# Nanobody edits at a helical surface of a head vertex assembly chaperone

Target, the head vertex assembly chaperone of an unclassified Ishigurovirus (possibly a single domain): MNAAELVKQIDINQKEREKDLPTLSKTLYDQIVKEMLDMEVTSHMVESRDVDNFLFDVGPEVTIGRWDFIRQYLIPEFKKNGFDAKCVYESIEITVNKQLEVMFKWNTN

Starting nanobody (VHH): QVQLQESGGGLVQAGGSLRLSCAASGSVTSKSVMGWYRQAPGKQREFVAISFLSYTKYAGSVKGRFTISRDNAKNTVYLQMNSLEPEDTAVYYCNVSQRRVQYWGQGTQVTVSA

Computed backbone of the complex, before any changes:
Amino acid sequence: MNAAELVKQIDINQKEREKDLPTLSKTLYDQIVKEMLDMEVTSHMVESRDVDNFLFDVGPEVTIGRWDFIRQYLIPEFKKNGFDAKCVYESIEITVNKQLEVMFKWNTN
Amino acid sequence: QVQLQESGGGLVQAGGSLRLSCAASGSVTSKSVMGWYRQAPGKQREFVAISFLSYTKYAGSVKGRFTISRDNAKNTVYLQMNSLEPEDTAVYYCNVSQRRVQYWGQGTQVTVSA
């Protein structure tokens, strides 16, 4: 195996391990939104440690670090679904997008 | 505290099928990760499959042949094993993981004869 073949095989292995991460992100997203609904809030802080615990619990094949998962998968999942999401210290701040929140207040006055 | 009881193991010929069950009792919730691991003689315990909400994952060696499913009302996880091979011979363990704590069953023997 030459160096080019080595690099290609490493890339293939990494992509195989990562193919489920979008689904895992959607699963965690759905759970967090359910919690926000249950609490009846439009803003919520999720500790990065809780994401790390989730990644640990789903088992040995998940090797991505919590912050790489948060930035590459979880934050984009929230943003595409009408939330603002950003890292704040050791947490993720999730808020209903400002335009949606303004529309909601207009509709409920 | 979670207690796990596996059942459904046995002897089967290559190409055959078995269905394993694992009933969980105690503080298991729908948010718990439930799964199956196996250990062949002289080898380390290895991952087989997990189920968490809508998420499932399989080891490459069993993908397409094994199916994990879950009944949250009964706190029970199943492993349907099809197209069994002698290399699938192992003790199969049920696992629950929640808040970084792992719970294990006693295991059920699966033996696949040529």

The site comprised a helical stretch from target Lys19 to Glu35, another from Asp52 to Val58, and the loop residues Pro60 and Glu61. Initially, CDR2 lay mainly against the first stretch, CDR3 against the second, and CDR1 touched both. All structures and binding effects were computational predictions, with no experimental measurement behind them.

Residues were numbered sequentially along each chain, not by an antibody scheme. Each round edited the nanobody's current lead, the best design up to that point, and was compared with it.

## The surface around target Val58 and Thr27

Round 1 combined V33T and I50L, which together were expected to enhance affinity. Binder Val33 had rested against target Asp57 and Val58. Thr33, similar in size but bearing a hydroxyl, kept the Asp57 contact and hydrogen-bonded to its backbone. Leu50 only grazed target Val58, where Ile50 had packed. The hydrogen bond may have helped, although neither edit was isolated. Both were carried forward.

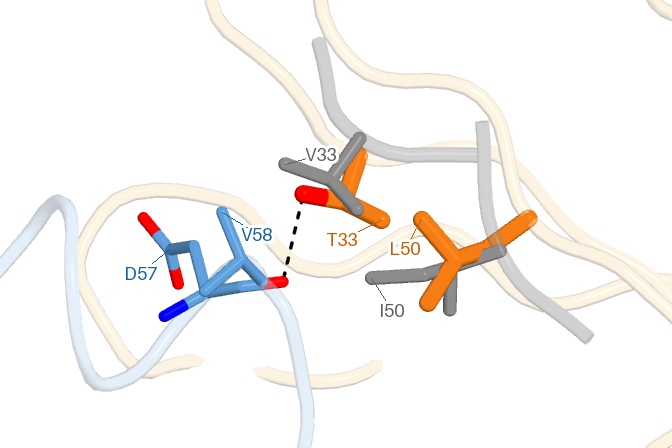
V33T and I50L beside target Asp57 and Val58, with old side chains gray, new ones orange and target residues blue. Throughout, dashed lines are the polar contacts of just the one model drawn; the text goes by what most predictions agree on, which may be fewer bonds.

In round 2, L53T was predicted to be severely damaging. Binder Leu53 had lain against target Thr27 and Gln31, and the variant could not be placed reliably. The shorter, more polar threonine probably could not cover this helix face.

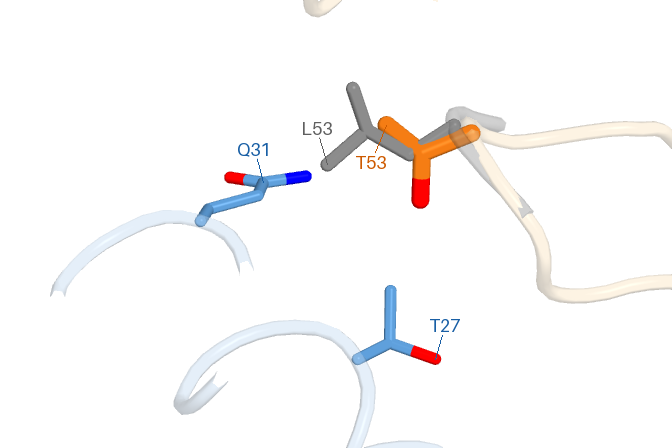
L53T with target Thr27 and Gln31.

S54G, in round 3, was predicted to impair binding. Binder Ser54 had hardly touched target Thr27, so its contacts did not explain the result or the variant's uncertain placement. Glycine may have made CDR2 too flexible.

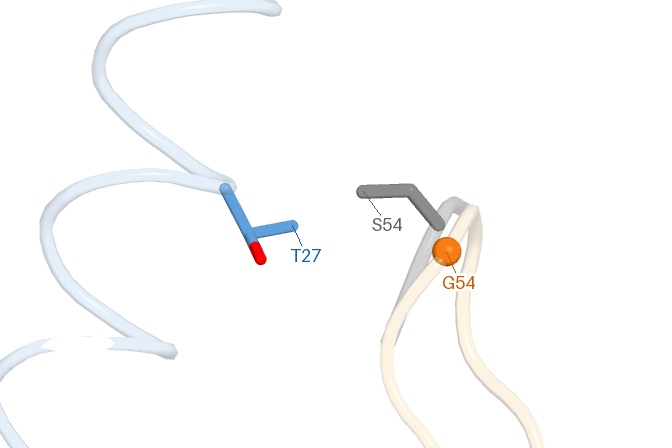
S54G near target Thr27.

## The CDR2 aromatics and their neighbours

Round 4 introduced T33I, F52V and S97G, giving what was expected to be a much weaker binder. Binder Thr33 and Ser97 had both hydrogen-bonded to target Asp57, while Phe52 spanned target Thr27, Phe54 and Val58. The edits removed two hydroxyls and a ring, and no dependable complex emerged. Any of these losses could have mattered.

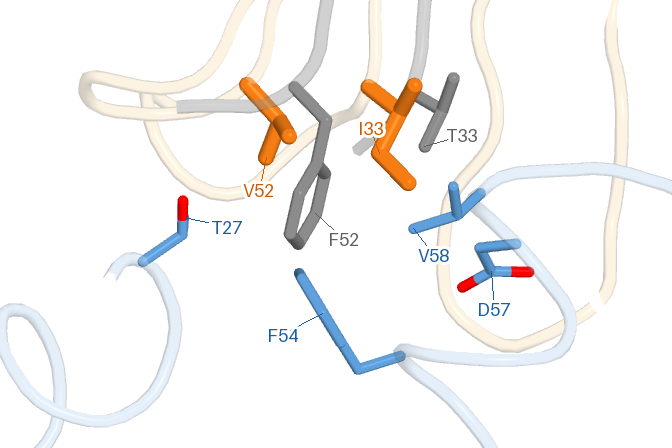
T33I and F52V with target Thr27, Phe54, Asp57 and Val58.

Y55M and R100I followed in round 5 and were expected to reduce affinity sharply. Binder Tyr55 had covered target Asp20, Thr23 and Leu24, hydrogen-bonding to Asp20. Binder Arg100 had formed a salt bridge with target Asp52, packed against Asn53 and Phe56, and bonded through its backbone to Asp57. Neither replacement could supply those side-chain polar interactions, and the binding mode became uncertain.

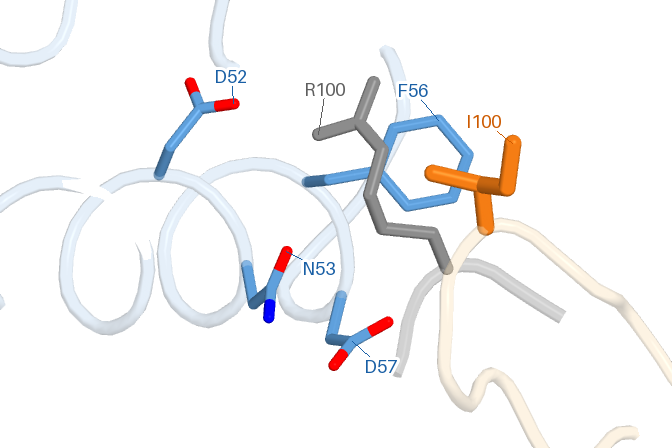
R100I with target Asp52, Asn53, Phe56 and Asp57, the variant superimposed on the earlier design's pose.

In round 6, F52T, L53I and S54P were together predicted to impair binding greatly, and no reliable arrangement was found. Binder Phe52 and Leu53 had jointly covered target Thr27, Gln31, Phe54 and Val58. Ring loss, branching near the backbone and proline's rigidity could each have disturbed that fit.

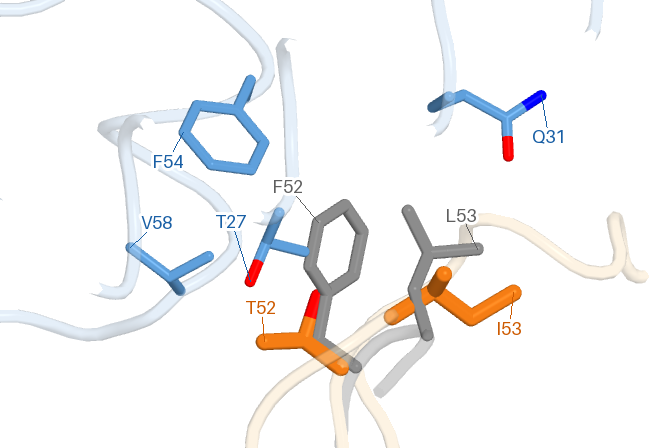
F52T and L53I with target Thr27, Gln31, Phe54 and Val58, the variant overlaid on the earlier design's pose.

The round 7 edits, K31R, F52H and Q98N, were predicted to be highly damaging. Binder Lys31 had touched target Gln31 and paired with Glu35, whereas binder Gln98 only brushed target Asp57. Those two substitutions were conservative, so the smaller, more polar histidine facing target Phe54 and Val58 was a plausible cause. Without a trustworthy complex, that remained conjecture.

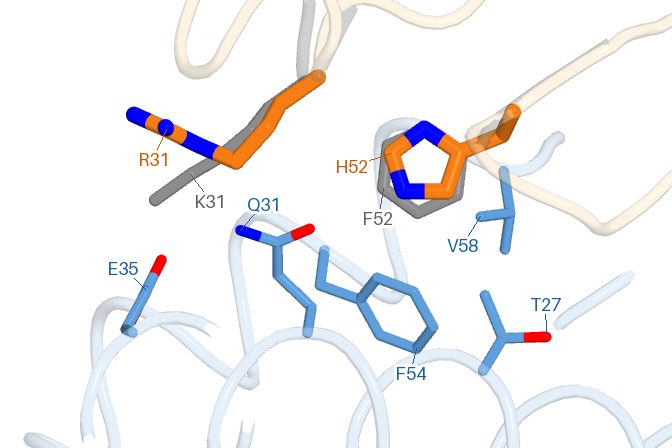
F52H and K31R with target Thr27, Gln31, Glu35, Phe54 and Val58, the variant placed on the earlier design's pose.

## CDR3 and the segment around target Asp57

Round 8 made the single edit Q98R, which was predicted to improve binding. Like glutamine, Arg98 scarcely reached target Asp57, but binder Gln102 gained packing against target Phe56. A shift in CDR3, or added positive charge near an acidic surface, may have been responsible. Arg98 entered the current lead.

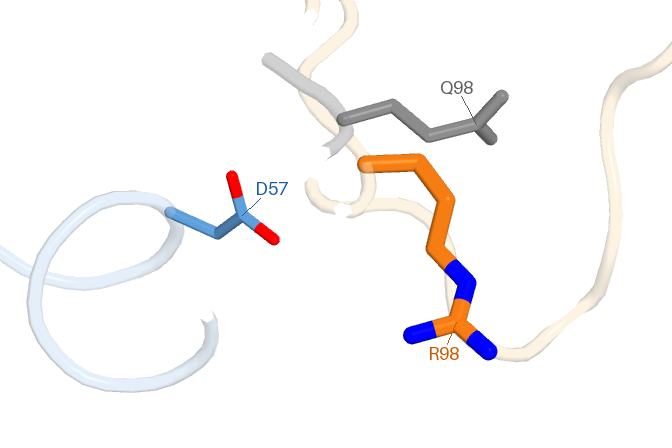
Q98R near target Asp57.

With R98I and Q102R, the round 9 design was expected to be a far weaker binder. It lost the charge near target Asp57 and replaced the glutamine lying against target Phe56. Its position on the target was unresolved, and moving the arginine along CDR3 apparently offered no substitute.

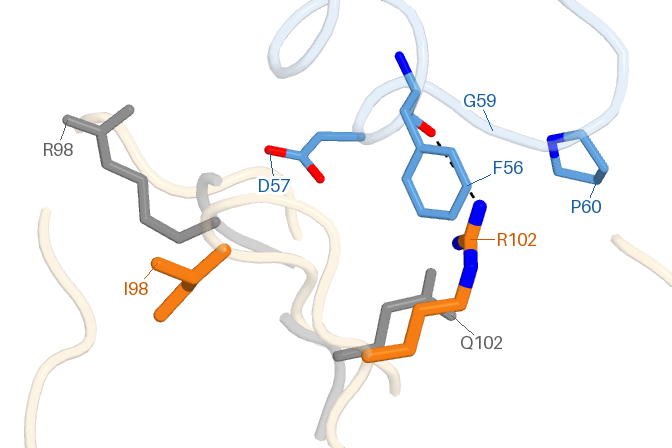
Q102R and R98I with target Phe56, Asp57, Gly59 and Pro60.

R100Q alone, in round 10, was predicted to be tolerated, leaving affinity about unchanged. Binder Gln100 gave up the salt bridge to target Asp52 but hydrogen-bonded to Asn53, retaining the Asn53 and Phe56 packing and the backbone bond to Asp57. Binder Tyr55 lost contact with target Thr27. The salt bridge thus seemed replaceable, but the edit was not adopted in this round.

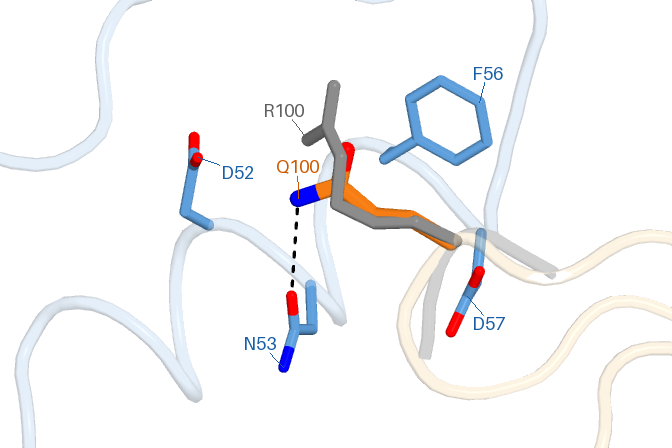
R100Q with target Asp52, Asn53, Phe56 and Asp57.

Round 11 joined S30R and F52Y to R100Q, a combination predicted to be advantageous. Binder position 30 had no persistent contact before or after, Tyr52 preserved the phenylalanine's packing, and Gln100 hydrogen-bonded to target Asp52 and Asn53. Binder Phe47, Tyr55 and Arg99 gained contacts with target Glu61, Val58 and Asn53, respectively. Meanwhile, binder Leu53 left target Gln31 and Tyr55 left target Asp20. Since R100Q alone was neutral, the gain presumably needed at least one other edit. All three were kept.

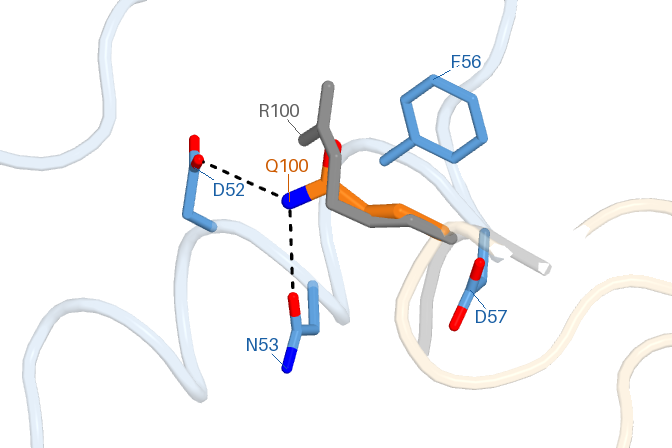
R100Q, one of this round's edits, with target Asp52, Asn53, Phe56 and Asp57.

In round 12, S97N and Q102D were expected to reduce affinity substantially. Binder Ser97 had hydrogen-bonded to target Asp57, and Gln102 had rested on target Phe56. No convincing complex was obtained. Asparagine may have crowded the serine's niche, or the new carboxylate may have suited this acidic region poorly.

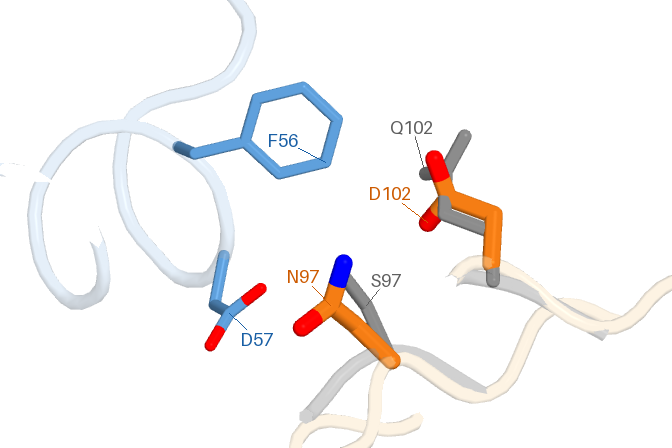
S97N and Q102D with target Phe56 and Asp57, the variant superimposed on the earlier design's pose.

L50I and R99N, in round 13, were predicted to impair binding. Binder Leu50 by then reached target Val58 and Pro60, whereas Ile50 reached only Val58. Asn99 retained arginine's Asn53 packing and backbone bond to Asp57, and added a hydrogen bond to target Asn53. That apparently did not offset the lost packing or positive charge.

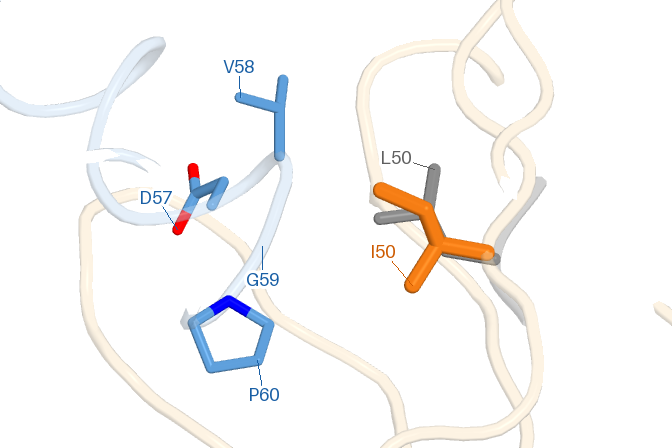
L50I with target Asp57, Val58, Gly59 and Pro60.

Round 14 restored three starting residues through T33V, Y52F and Q100R, and was expected to yield a weaker binder. Binder Val33 exchanged the hydrogen bond to target Asp57 for Val58 packing, Phe52 kept the same partners, and Arg100 recovered its salt bridge with target Asp52. Binder Leu53 regained target Gln31, but the three contacts gained by Phe47, Tyr55 and Arg99 in round 11 disappeared. The salt bridge seemingly could not compensate.

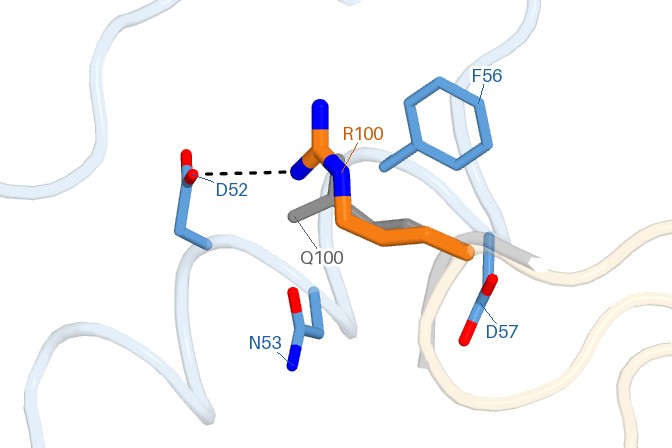
Q100R with target Asp52, Asn53, Phe56 and Asp57.

## The rim and centre of the interface

Round 15 paired K31L with Y58D and was predicted to improve binding. Binder Leu31 lost lysine's salt bridge to target Glu35 and only skimmed Gln31. Binder position 58 made no lasting contact as either residue, although neighbouring Lys57 gained packing against target Asp20. These contacts explained little of the gain, but suggested that the Glu35 bridge was dispensable. Both edits joined the current lead.

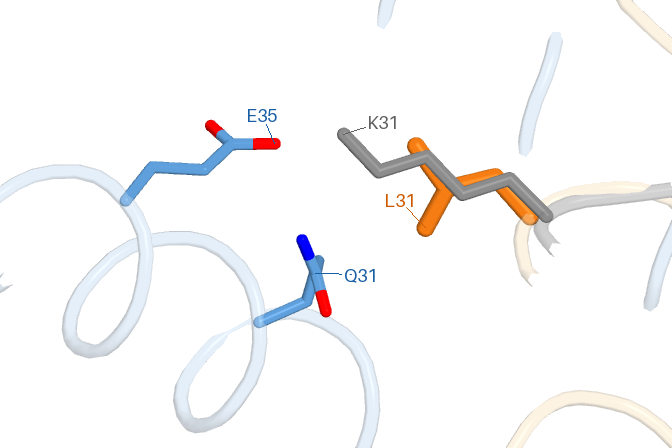
K31L with target Gln31 and Glu35.

In round 16, Y55G and Q100E were predicted to be severely damaging, and the variant had no well-defined placement. Glycine removed the binder ring covering target Thr23, Leu24, Thr27 and Val58. Glutamate replaced a hydrogen-bond partner of target Asn53 and brought negative charge near Asp52 and Asp57. Either the cavity or the repulsion might have sufficed.

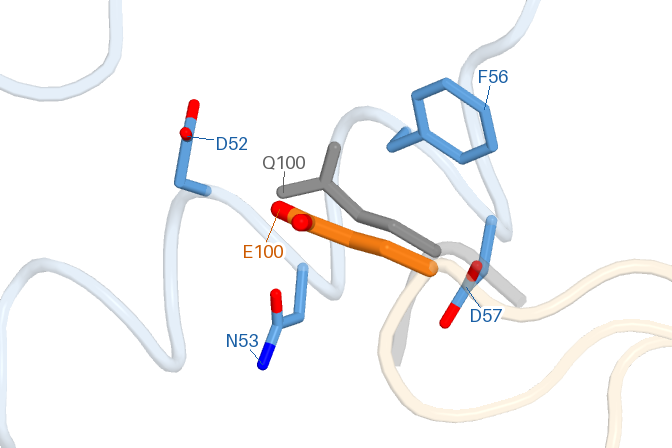
Q100E with target Asp52, Asn53, Phe56 and Asp57, the variant overlaid on the earlier design's pose.

Round 17 tested L50I alone, which was expected to reduce affinity. Binder Ile50 again kept target Val58 but lost Pro60, and binder Tyr55 also lost Val58. New hydrogen bonds from binder Arg30 to target Gln31 and binder Gln100 to target Asp52 did not make up the difference. Leucine's branch, farther from the backbone, probably fitted this surface better.

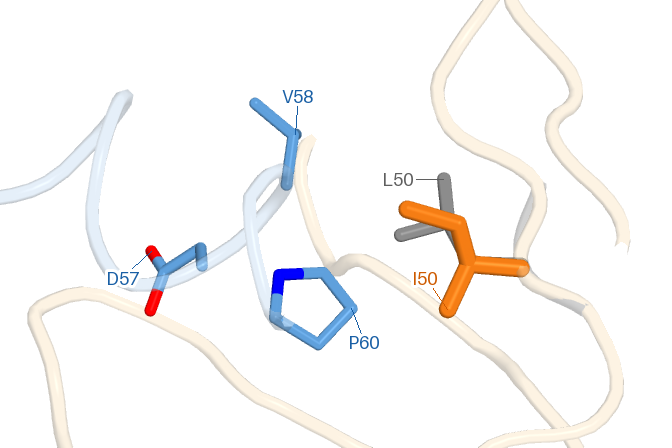
L50I with target Asp57, Val58 and Pro60.

## The interface as a whole

The best design came from round 15: QVQLQESGGGLVQAGGSLRLSCAASGSVTRLSTMGWYRQAPGKQREFVALSYLSYTKDAGSVKGRFTISRDNAKNTVYLQMNSLEPEDTAVYYCNVSRRQVQYWGQGTQVTVSA

It carried S30R, K31L, V33T, I50L, F52Y, Y58D, Q98R and R100Q, had a confidently modelled interface, and was expected to be a much stronger binder than the starting nanobody. Two like-charge approaches remained, binder Arg30 near target Lys34 and binder Lys63 near target Lys19.

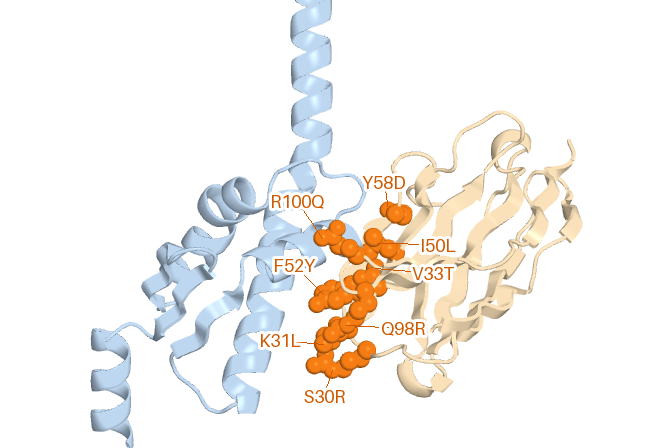
The final complex, with the target pale blue, the binder pale orange and side chains differing from the start as orange spheres.

The predictions favored broad nonpolar cover of target Thr23, Leu24, Thr27, Gln31, Phe54, Val58 and Pro60. In the binder, this meant tyrosine or phenylalanine at 52, tyrosine at 55 and leucine at 50 and 53, flanked by Phe47 on target Pro60 and Glu61 and by Lys57 paired with target Asp20. Around target Asp57, they favored small hydroxyl side chains at binder 33 and 97, arginine at 98, and backbone hydrogen bonds from 99 and 100. Glutamine or arginine at 100, together with Gln102, covered target Phe56.

The predictions argued against isoleucine at binder 50, threonine at 53 and glycine at 54. On the less direct evidence of combined edits, they also disfavored smaller or nonaromatic residues at 52 and 55 and acidic residues at 100 or 102. Preserving close packing appeared more valuable than keeping salt bridges to target Glu35 or Asp52.